# Fitting a nanobody to a plasmid stabilization protein

How does a binder hold on to a surface where charged side chains sit right beside greasy ones? A glutamate gives up its water reluctantly and needs a polar partner in return, while its nonpolar neighbors are best simply covered. This site on a plasmid stabilization system protein from Methanoregulaceae poses that problem, with glutamate-bearing helices next to a strand and some loops.

Nothing here is measured in a lab: the structures are predicted, and each effect is judged from the computed interface.

The target sequence is: MYQIRLSRRAEKDLAAIPREHRIHIEQRLEEFAAHPEARHDVVKVRDSPKVAPRYRMRIGEYRATFFIFRDILLIEIITIGKKKNFDY

The starting nanobody (VHH) is: QVQLQESGGGLVQPGGSLRLSCAASGFTFGDYLMYWVRQAPEKGLEWVSTINGRSDKTYYKDSVKGRFTVSRDNAKNTLYLQMNSLKPEDAAQYYCAKLQIFTSDSRGSRESRGQGTQVTVSS

Computed backbone of the complex, before any changes:
Amino acid sequence: MYQIRLSRRAEKDLAAIPREHRIHIEQRLEEFAAHPEARHDVVKVRDSPKVAPRYRMRIGEYRATFFIFRDILLIEIITIGKKKNFDY
Amino acid sequence: QVQLQESGGGLVQPGGSLRLSCAASGFTFGDYLMYWVRQAPEKGLEWVSTINGRSDKTYYKDSVKGRFTVSRDNAKNTLYLQMNSLKPEDAAQYYCAKLQIFTSDSRGSRESRGQGTQVTVSS
């Protein structure tokens, strides 16, 4: 079973999210950490480095990006936020 | 303060049944995934079962599938483990647990758990 650790950026991101949504995000991350073999809305981020792939989970309107360190059973959350159309 | 109190353990014969309970307080119980772990004498903690807050996802260690059923009553802040067809290898101290998410500064334990309840199966 994996541990979950928030990066300093992810801590700041969560603090800005209303409590109800924070709880939902935490629940989805806990489910993934406890049972990564089950089906989740997780994809590998395209263009991530091959040696350090990043993953993204969709949680309602929010996205969480993270690393998975399988050898030490650690999931490190990097960012949490709503999808934005910055490309337009 | 998260508090967890296990109960319902005891002595049973092989093939018998027990129902464990875990009373929870100090957090909004229905918002969180809960799980059962167990520890036999001189052995490490072993994961047994998991249930999410809505009770629509449950998970079991392969050796207990079909014999154990995890459930919860969010109105009563109580987690349950129904154990049927008990075997000598199921004898252990059983704990309920809540996973916690850690910050880089806190580096604490990954879980809160109670004092446990003993299950003994006579061979």
């Amino acid at each position: 079973m994996y541990q979950i650790r928030l990066s300093r950026r992810a801590e700041k991101d969560l603090a800005a999210i209303p409590r109800e949504h924070r709880i939902h995000i935490e629940q989805r991350l806990e489910e993934f950490a406890a049972h990564p073999e089950a089906r989740h809305d997780v994809v590998k981020v395209r263009d991530s480095p091959k040696v350090a792939p990043r993953y993204r989970m969709r949680i309602g309107e929010y996205r969480a990006t993270f690393f998975i360190f399988r050898d030490i059973l650690l999931i490190e959350i990097i960012t949490i936020g709503k999808k934005k159309n910055f490309d337009y | 303060q998260v508090q967890l109190q296990e109960s319902g353990g005891g002595l049973v014969q092989p093939g018998g049944s027990l129902r464990l309970s875990c009373a929870a307080s100090g957090f909004t119980f229905g918002d969180y995934l809960m799980y059962w772990v167990r520890q036999a004498p001189e052995k490490g903690l072993e994961w047994v079962s998991t249930i999410n807050g809505r009770s629509d996802k449950t998970y079991y260690k392969d050796s207990v599938k079909g014999r154990f059923t995890v459930s919860r009553d969010n109105a009563k802040n109580t987690l349950y483990l129904q154990m049927n067809s008990l075997k000598p290898e199921d004898a252990a101290q059983y704990y309920c647990a809540k996973l916690q998410i850690f910050t880089s500064d806190s580096r604490g334990s990954r879980e809160s758990r109670g004092q446990g309840t003993q299950v003994t199966v006579s061979s």

Numbering runs sequentially along each chain and follows no antibody scheme. All substitutions are in the binder. Each mutant is made from and compared with the reference, the best design so far, which at first is the starting nanobody.

In CDR1, binder L33 rests against target E30 and E31, and in CDR2, binder K57 forms a salt bridge with that same E31. Do L33H and K57R together bring about stronger binding? No, predicted binding weakens, and the reference stays. The mutant has no reliable pose. Histidine is more polar than leucine and arginine is bulkier than lysine, so either could be responsible.

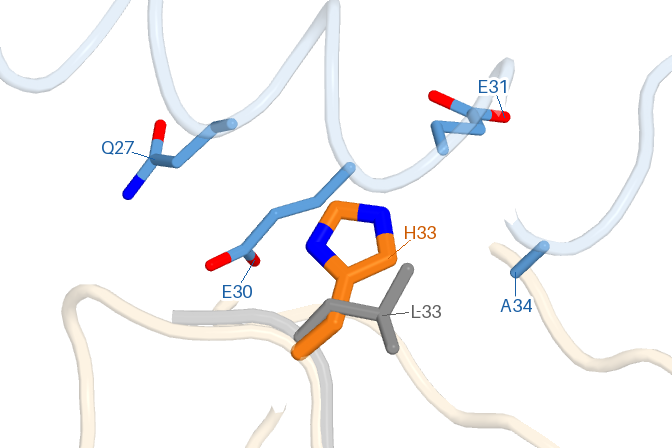
L33H near target Q27, E30, E31 and A34, with the old side chain gray, the new one orange and target residues blue. Dashes in these pictures mark polar contacts in a single prediction; the text counts only contacts that most of the models share.

Binder Y59, in CDR2, lies against target H35 and A38. Does the Y59A mutant outperform the reference at binding? No, it is predicted to underperform. Its placement is uncertain, but alanine removes the whole ring, and probably the cover for this target loop with it.

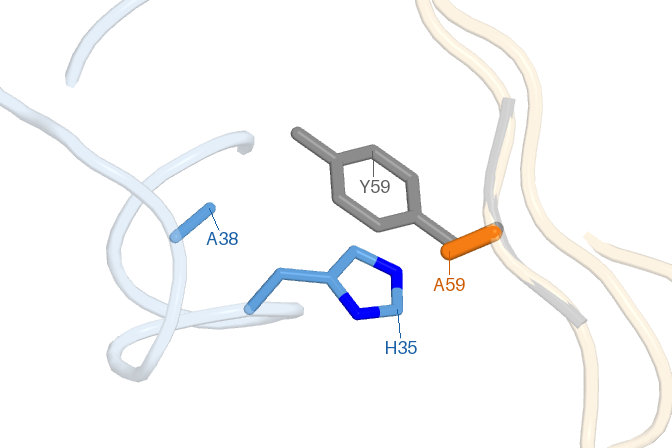
Y59A, laid onto the earlier design's pose, beside target H35 and A38.

Y59K puts a long, positive side chain in place of the ring that meets target H35 and A38. True or false: Y59K strengthens binding? False; computed binding gets weaker. No dependable pose emerges, though the result suggests that a flexible chain is a poor stand-in for a flat ring.

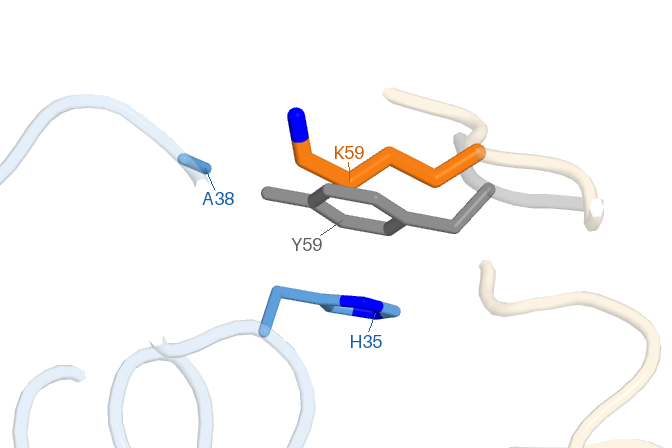
Y59K with target H35 and A38.

Binder T28, in CDR1, has no steady contact with the target. Is the T28M mutant going to bind worse? No, it is predicted to bind about equally, and it is not kept. The methionine just grazes target R19, and binder N52 gains a hydrogen bond to target E31, with no evident benefit. Position 28 seems to lie at the margin of the site.

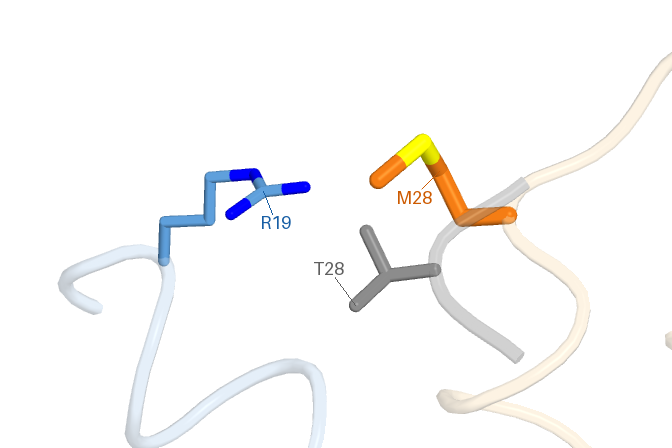
T28M with target R19.

Binder T50, in CDR2, touches target H35 and hydrogen bonds to it, while binder Y59 covers target H35 and A38. Do T50A and Y59L together tighten binding? No, modelled binding weakens. The pose is unresolved. A hydroxyl and a ring vanish from around the same histidine, and this mutant cannot separate their effects.

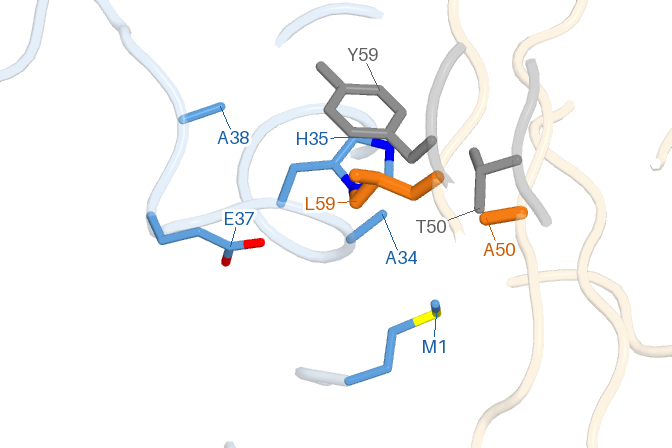
T50A and Y59L among target M1, A34, H35, E37 and A38.

Binder D31, in CDR1, leans on target I23 and makes a backbone hydrogen bond to target Q27. Does D31S outperform the reference? No, they perform alike in the prediction, so aspartate stays. Serine keeps the backbone bond and loses the contact with I23, which suggests that this contact contributes little.

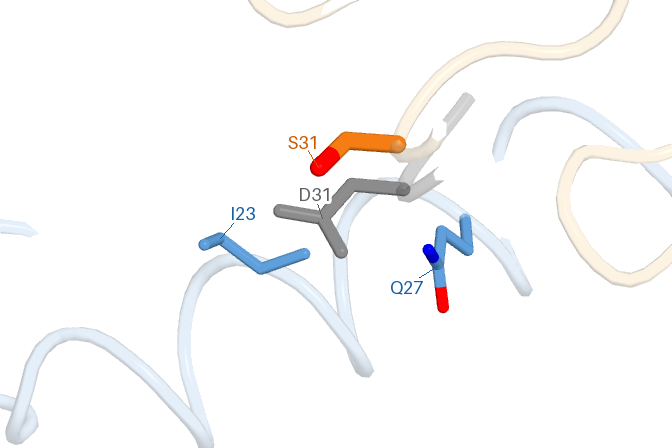
D31S with target I23 and Q27.

Y59V offers target H35 and A38 a short, branched side chain instead of the ring. True or false: Y59V strengthens binding? False; binding is expected to weaken. The new contacts cannot be read with confidence, but valine may be too short to span what tyrosine covers.

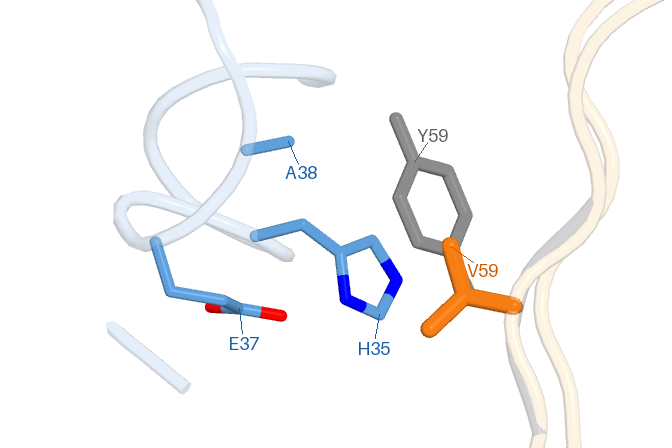
Y59V, laid onto the earlier design's pose, near target H35, E37 and A38.

On its own, T50A removes the hydroxyl that bonds to target H35. Is this mutant going to bind worse? Yes, the prediction is worse. There is no trustworthy pose, but the substitution is now isolated, so threonine appears to matter in its own right, plausibly through its hydrogen bond and close fit.

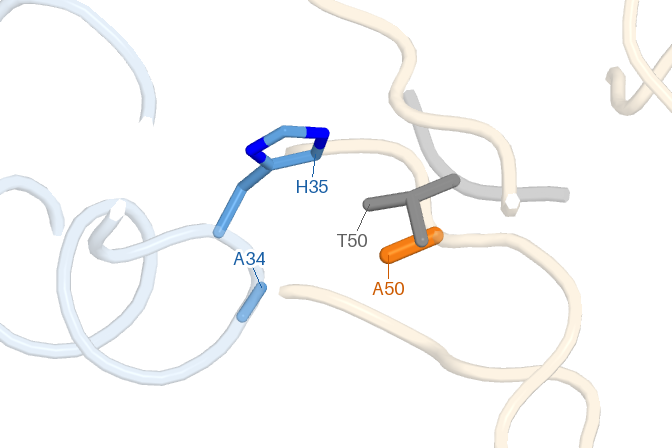
T50A with target A34 and H35.

Binder Y32, in CDR1, only brushes target E30. Does Y32L bring about stronger binding? No, predicted binding weakens. The mutant cannot be placed reliably, and so faint an original contact does not explain the loss. One possibility is that a wholly nonpolar side chain sits poorly beside the glutamate.

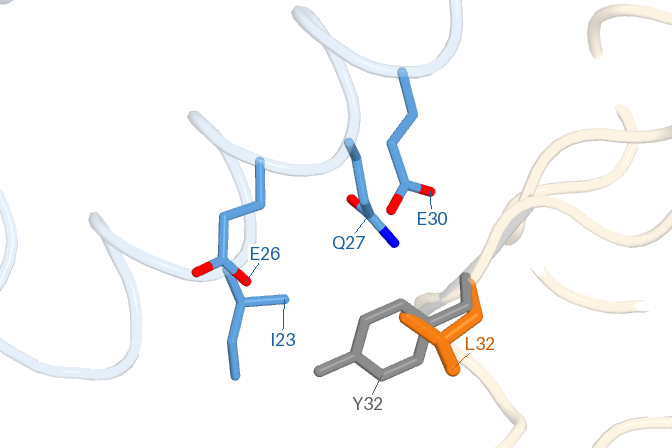
Y32L near target I23, E26, Q27 and E30.

T50Y enlarges the residue bonded to target H35, and R110E reverses the charge of a CDR3 residue that grazes target Q3. Does this mutant outperform the reference? No, it underperforms in the model. Its pose is uncertain. Tyrosine might crowd the histidine, but the charge reversal could also be at fault.

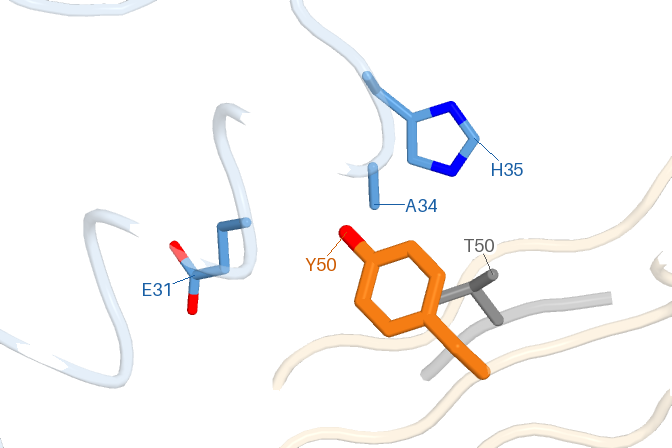
T50Y with target E31, A34 and H35.

Y59L, this time alone, replaces the ring against target H35 and A38 with a sizeable aliphatic group. True or false: Y59L strengthens binding? False; computed binding gets weaker. No clear pose is available, but taken with alanine and valine, leucine suggests that being greasy is not enough here.

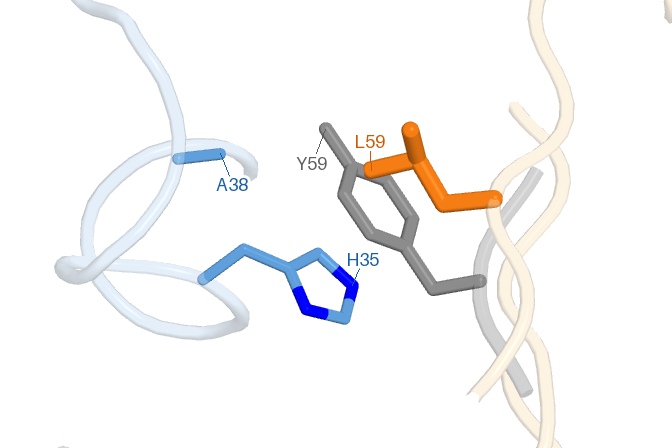
Y59L with target H35 and A38.

Binder L33 contacts target E30 and E31, and binder T103, in CDR3, contacts target E11. Is a mutant carrying L33M and T103S going to bind worse? No, about equally by prediction, and neither substitution is kept. Both are conservative, which may explain the tolerance, although the lack of a reliable pose leaves that reading doubtful.

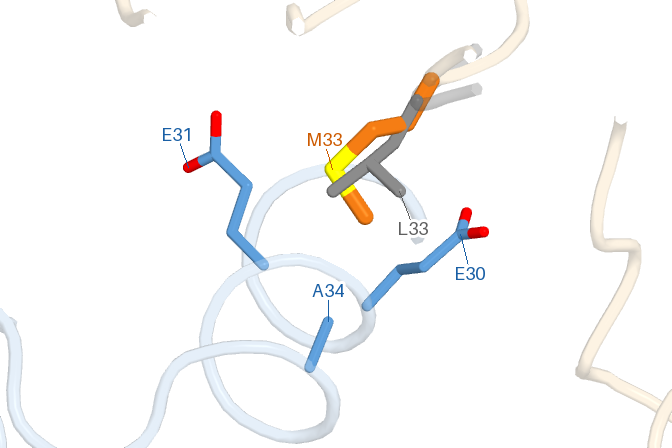
L33M with target E30, E31 and A34.

Y32H puts a smaller, nitrogen-bearing ring where tyrosine skims target E30. Does it bring about stronger binding than that of the reference? Yes, far stronger binding is predicted, and this mutant becomes the reference. Binder H32 both presses against target E30 and hydrogen bonds to it. Binder L33 adds a backbone hydrogen bond to the same glutamate, and binder L99 gains contact with target M1. In exchange, binder I101 loses contact with target E30, and binder S104 loses its backbone bond to target L6. Histidine probably supplies a donor at a distance that suits the carboxylate, whereas tyrosine holds its donor farther out and leucine's side chain has none.

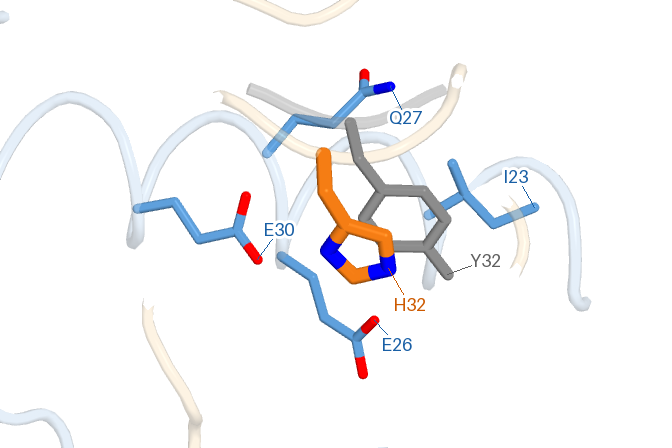
Y32H near target I23, E26, Q27 and E30.

In the new reference, binder Y59 still lies on target H35 and A38. Does Y59S outperform this design? No, it is predicted to underperform by a wide margin. Serine hardly reaches H35 and leaves A38 behind, while binder D105 comes close to the like charge of target E11. A hydroxyl alone apparently cannot replace tyrosine, which again points to the broad ring.

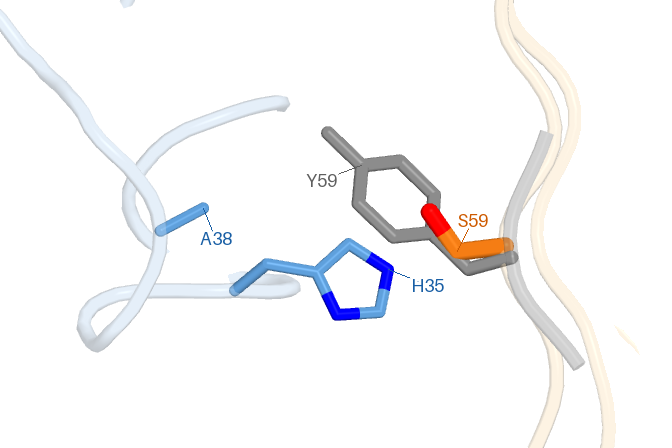
Y59S with target H35 and A38.

Binder F102, in CDR3, pairs its backbone with that of target I4 and L6, while its ring rests on target Q3 and R5. True or false: F102Q strengthens binding? True, predicted binding improves, and F102Q joins Y32H in the reference. Glutamine keeps the same backbone bonds and the same neighbors, so the contacts do not explain the gain. An amide may simply suit these polar target side chains better than a phenyl ring does.

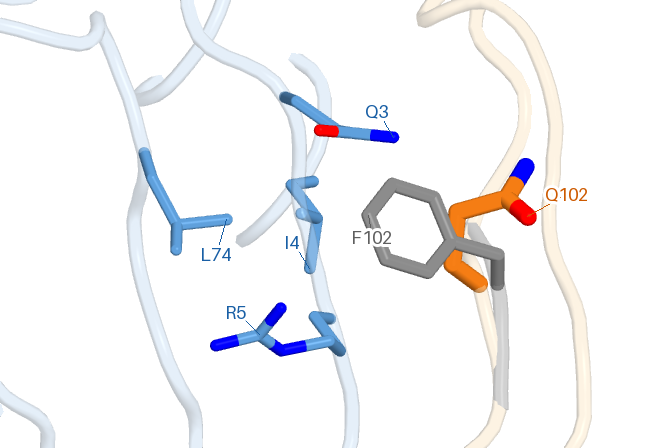
F102Q with target Q3, I4, R5 and L74.

Binder L99, in CDR3, nestles against target M1 and E30. Is the L99N mutant going to bind worse? Yes, modelled binding is worse. Asparagine loses both contacts and only grazes target Y2. Nearby, target Q3 gains a hydrogen bond from binder Q102 and loses its contact with binder R110. Asparagine is close to leucine in shape but polar, so the likely cost is lost nonpolar packing.

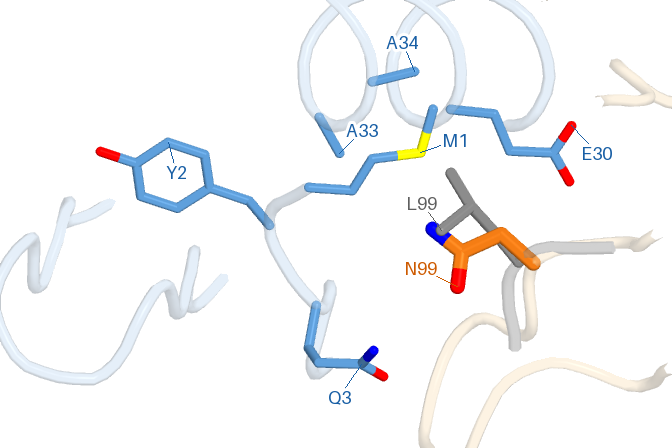
L99N among target M1, Y2, Q3, E30, A33 and A34.

D31G strips the side chain from the residue that touches target I23 and bonds through its backbone to target Q27. Does it bring about stronger binding? No; computed binding matches the reference, which is retained. Glycine makes only glancing contact with target I23, Q27 and E30, so even the backbone bond seems dispensable.

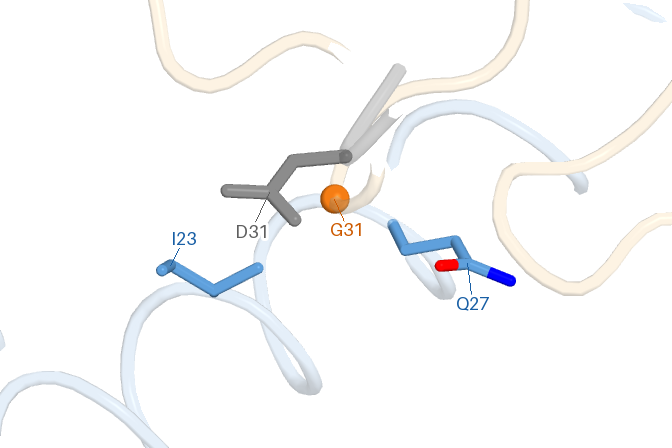
D31G with target I23 and Q27.

D31N removes the charge from that same neighbor of target I23 and Q27, and E111D shortens a CDR3 residue with no steady target contact. Does this mutant outperform the reference? Yes, it is predicted to outperform, and both substitutions are carried forward. Binder N31 keeps the aspartate's contacts, and binder D111 lightly touches target M1. Binder N52 gains a hydrogen bond to target E31, binder R107 nears the like charge of target R5, and binder R110 leaves target Q3. Shedding a negative charge near an acidic helix might help, but serine and glycine do that too without a gain. The N52 bond likewise appears in mutants that do not improve. The cause remains open, and neither substitution can take the credit alone.

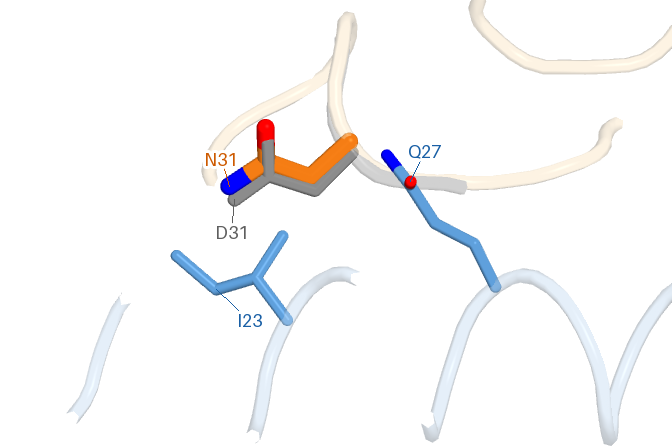
D31N with target I23 and Q27.

In CDR3, binder Q100 brushes target I4, and binder R107 lies against target R5, positive beside positive. True or false: Q100G and R107P together strengthen binding? False; predicted binding is essentially unchanged, and the pair is dropped. Glycine still brushes I4, while proline has no steady target contact. Binder I101 also loses contact with target E26, as binder T103 does with target E11. Any relief from repulsion may be offset by the lost packing.

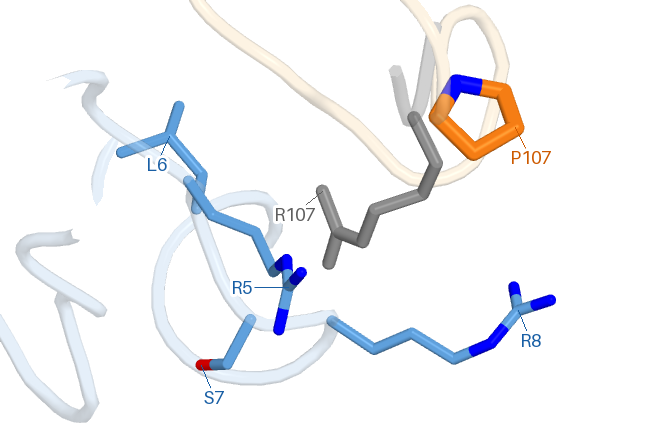
R107P beside target R5, L6, S7 and R8.

The best design overall carries D31N, Y32H, F102Q and E111D. It is predicted to bind far better than the starting nanobody, and its interface is modelled with confidence.

Its sequence is: QVQLQESGGGLVQPGGSLRLSCAASGFTFGNHLMYWVRQAPEKGLEWVSTINGRSDKTYYKDSVKGRFTVSRDNAKNTLYLQMNSLKPEDAAQYYCAKLQIQTSDSRGSRDSRGQGTQVTVSS

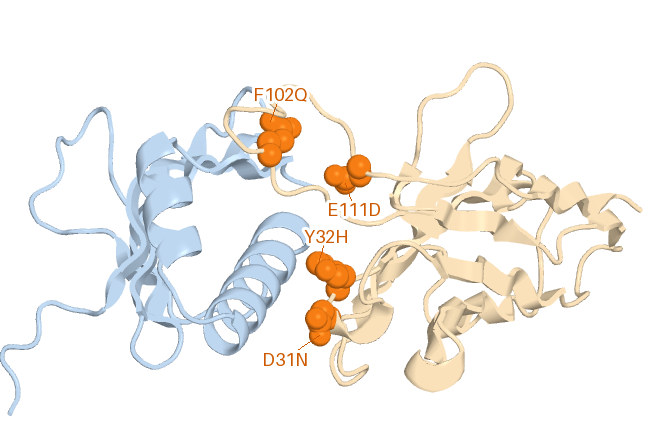
The whole final complex, with the target pale blue, the binder pale orange and the side chains that differ from the start as orange spheres.

What, then, does this target want from a binder? At its acidic helix, the predictions favor well-placed polar partners surrounded by nonpolar packing. Histidine at binder position 32, bonded to target E30, is the clearest gain. Binder L33, L99 and I101 enclose that glutamate in the final model, while binder N52 and K57 meet target E31. At target H35, the predictions favor threonine at binder position 50 and tyrosine at 59, with binder W47 alongside. Along the target strand, they favor backbone pairing through binder position 102, where glutamine does better than phenylalanine, and the nearby binder S104 hydrogen bonds to target E11.

The predictions argue against small, aliphatic or lysine replacements for binder Y59, and against alanine at 50, leucine at 32 and asparagine at 99. Binder positions 28 and 31 look more forgiving, and N31 with D111 is supported only as a pair. The favored design keeps the cover over target H35 and gives target E30 a hydrogen bond donor that can reach it.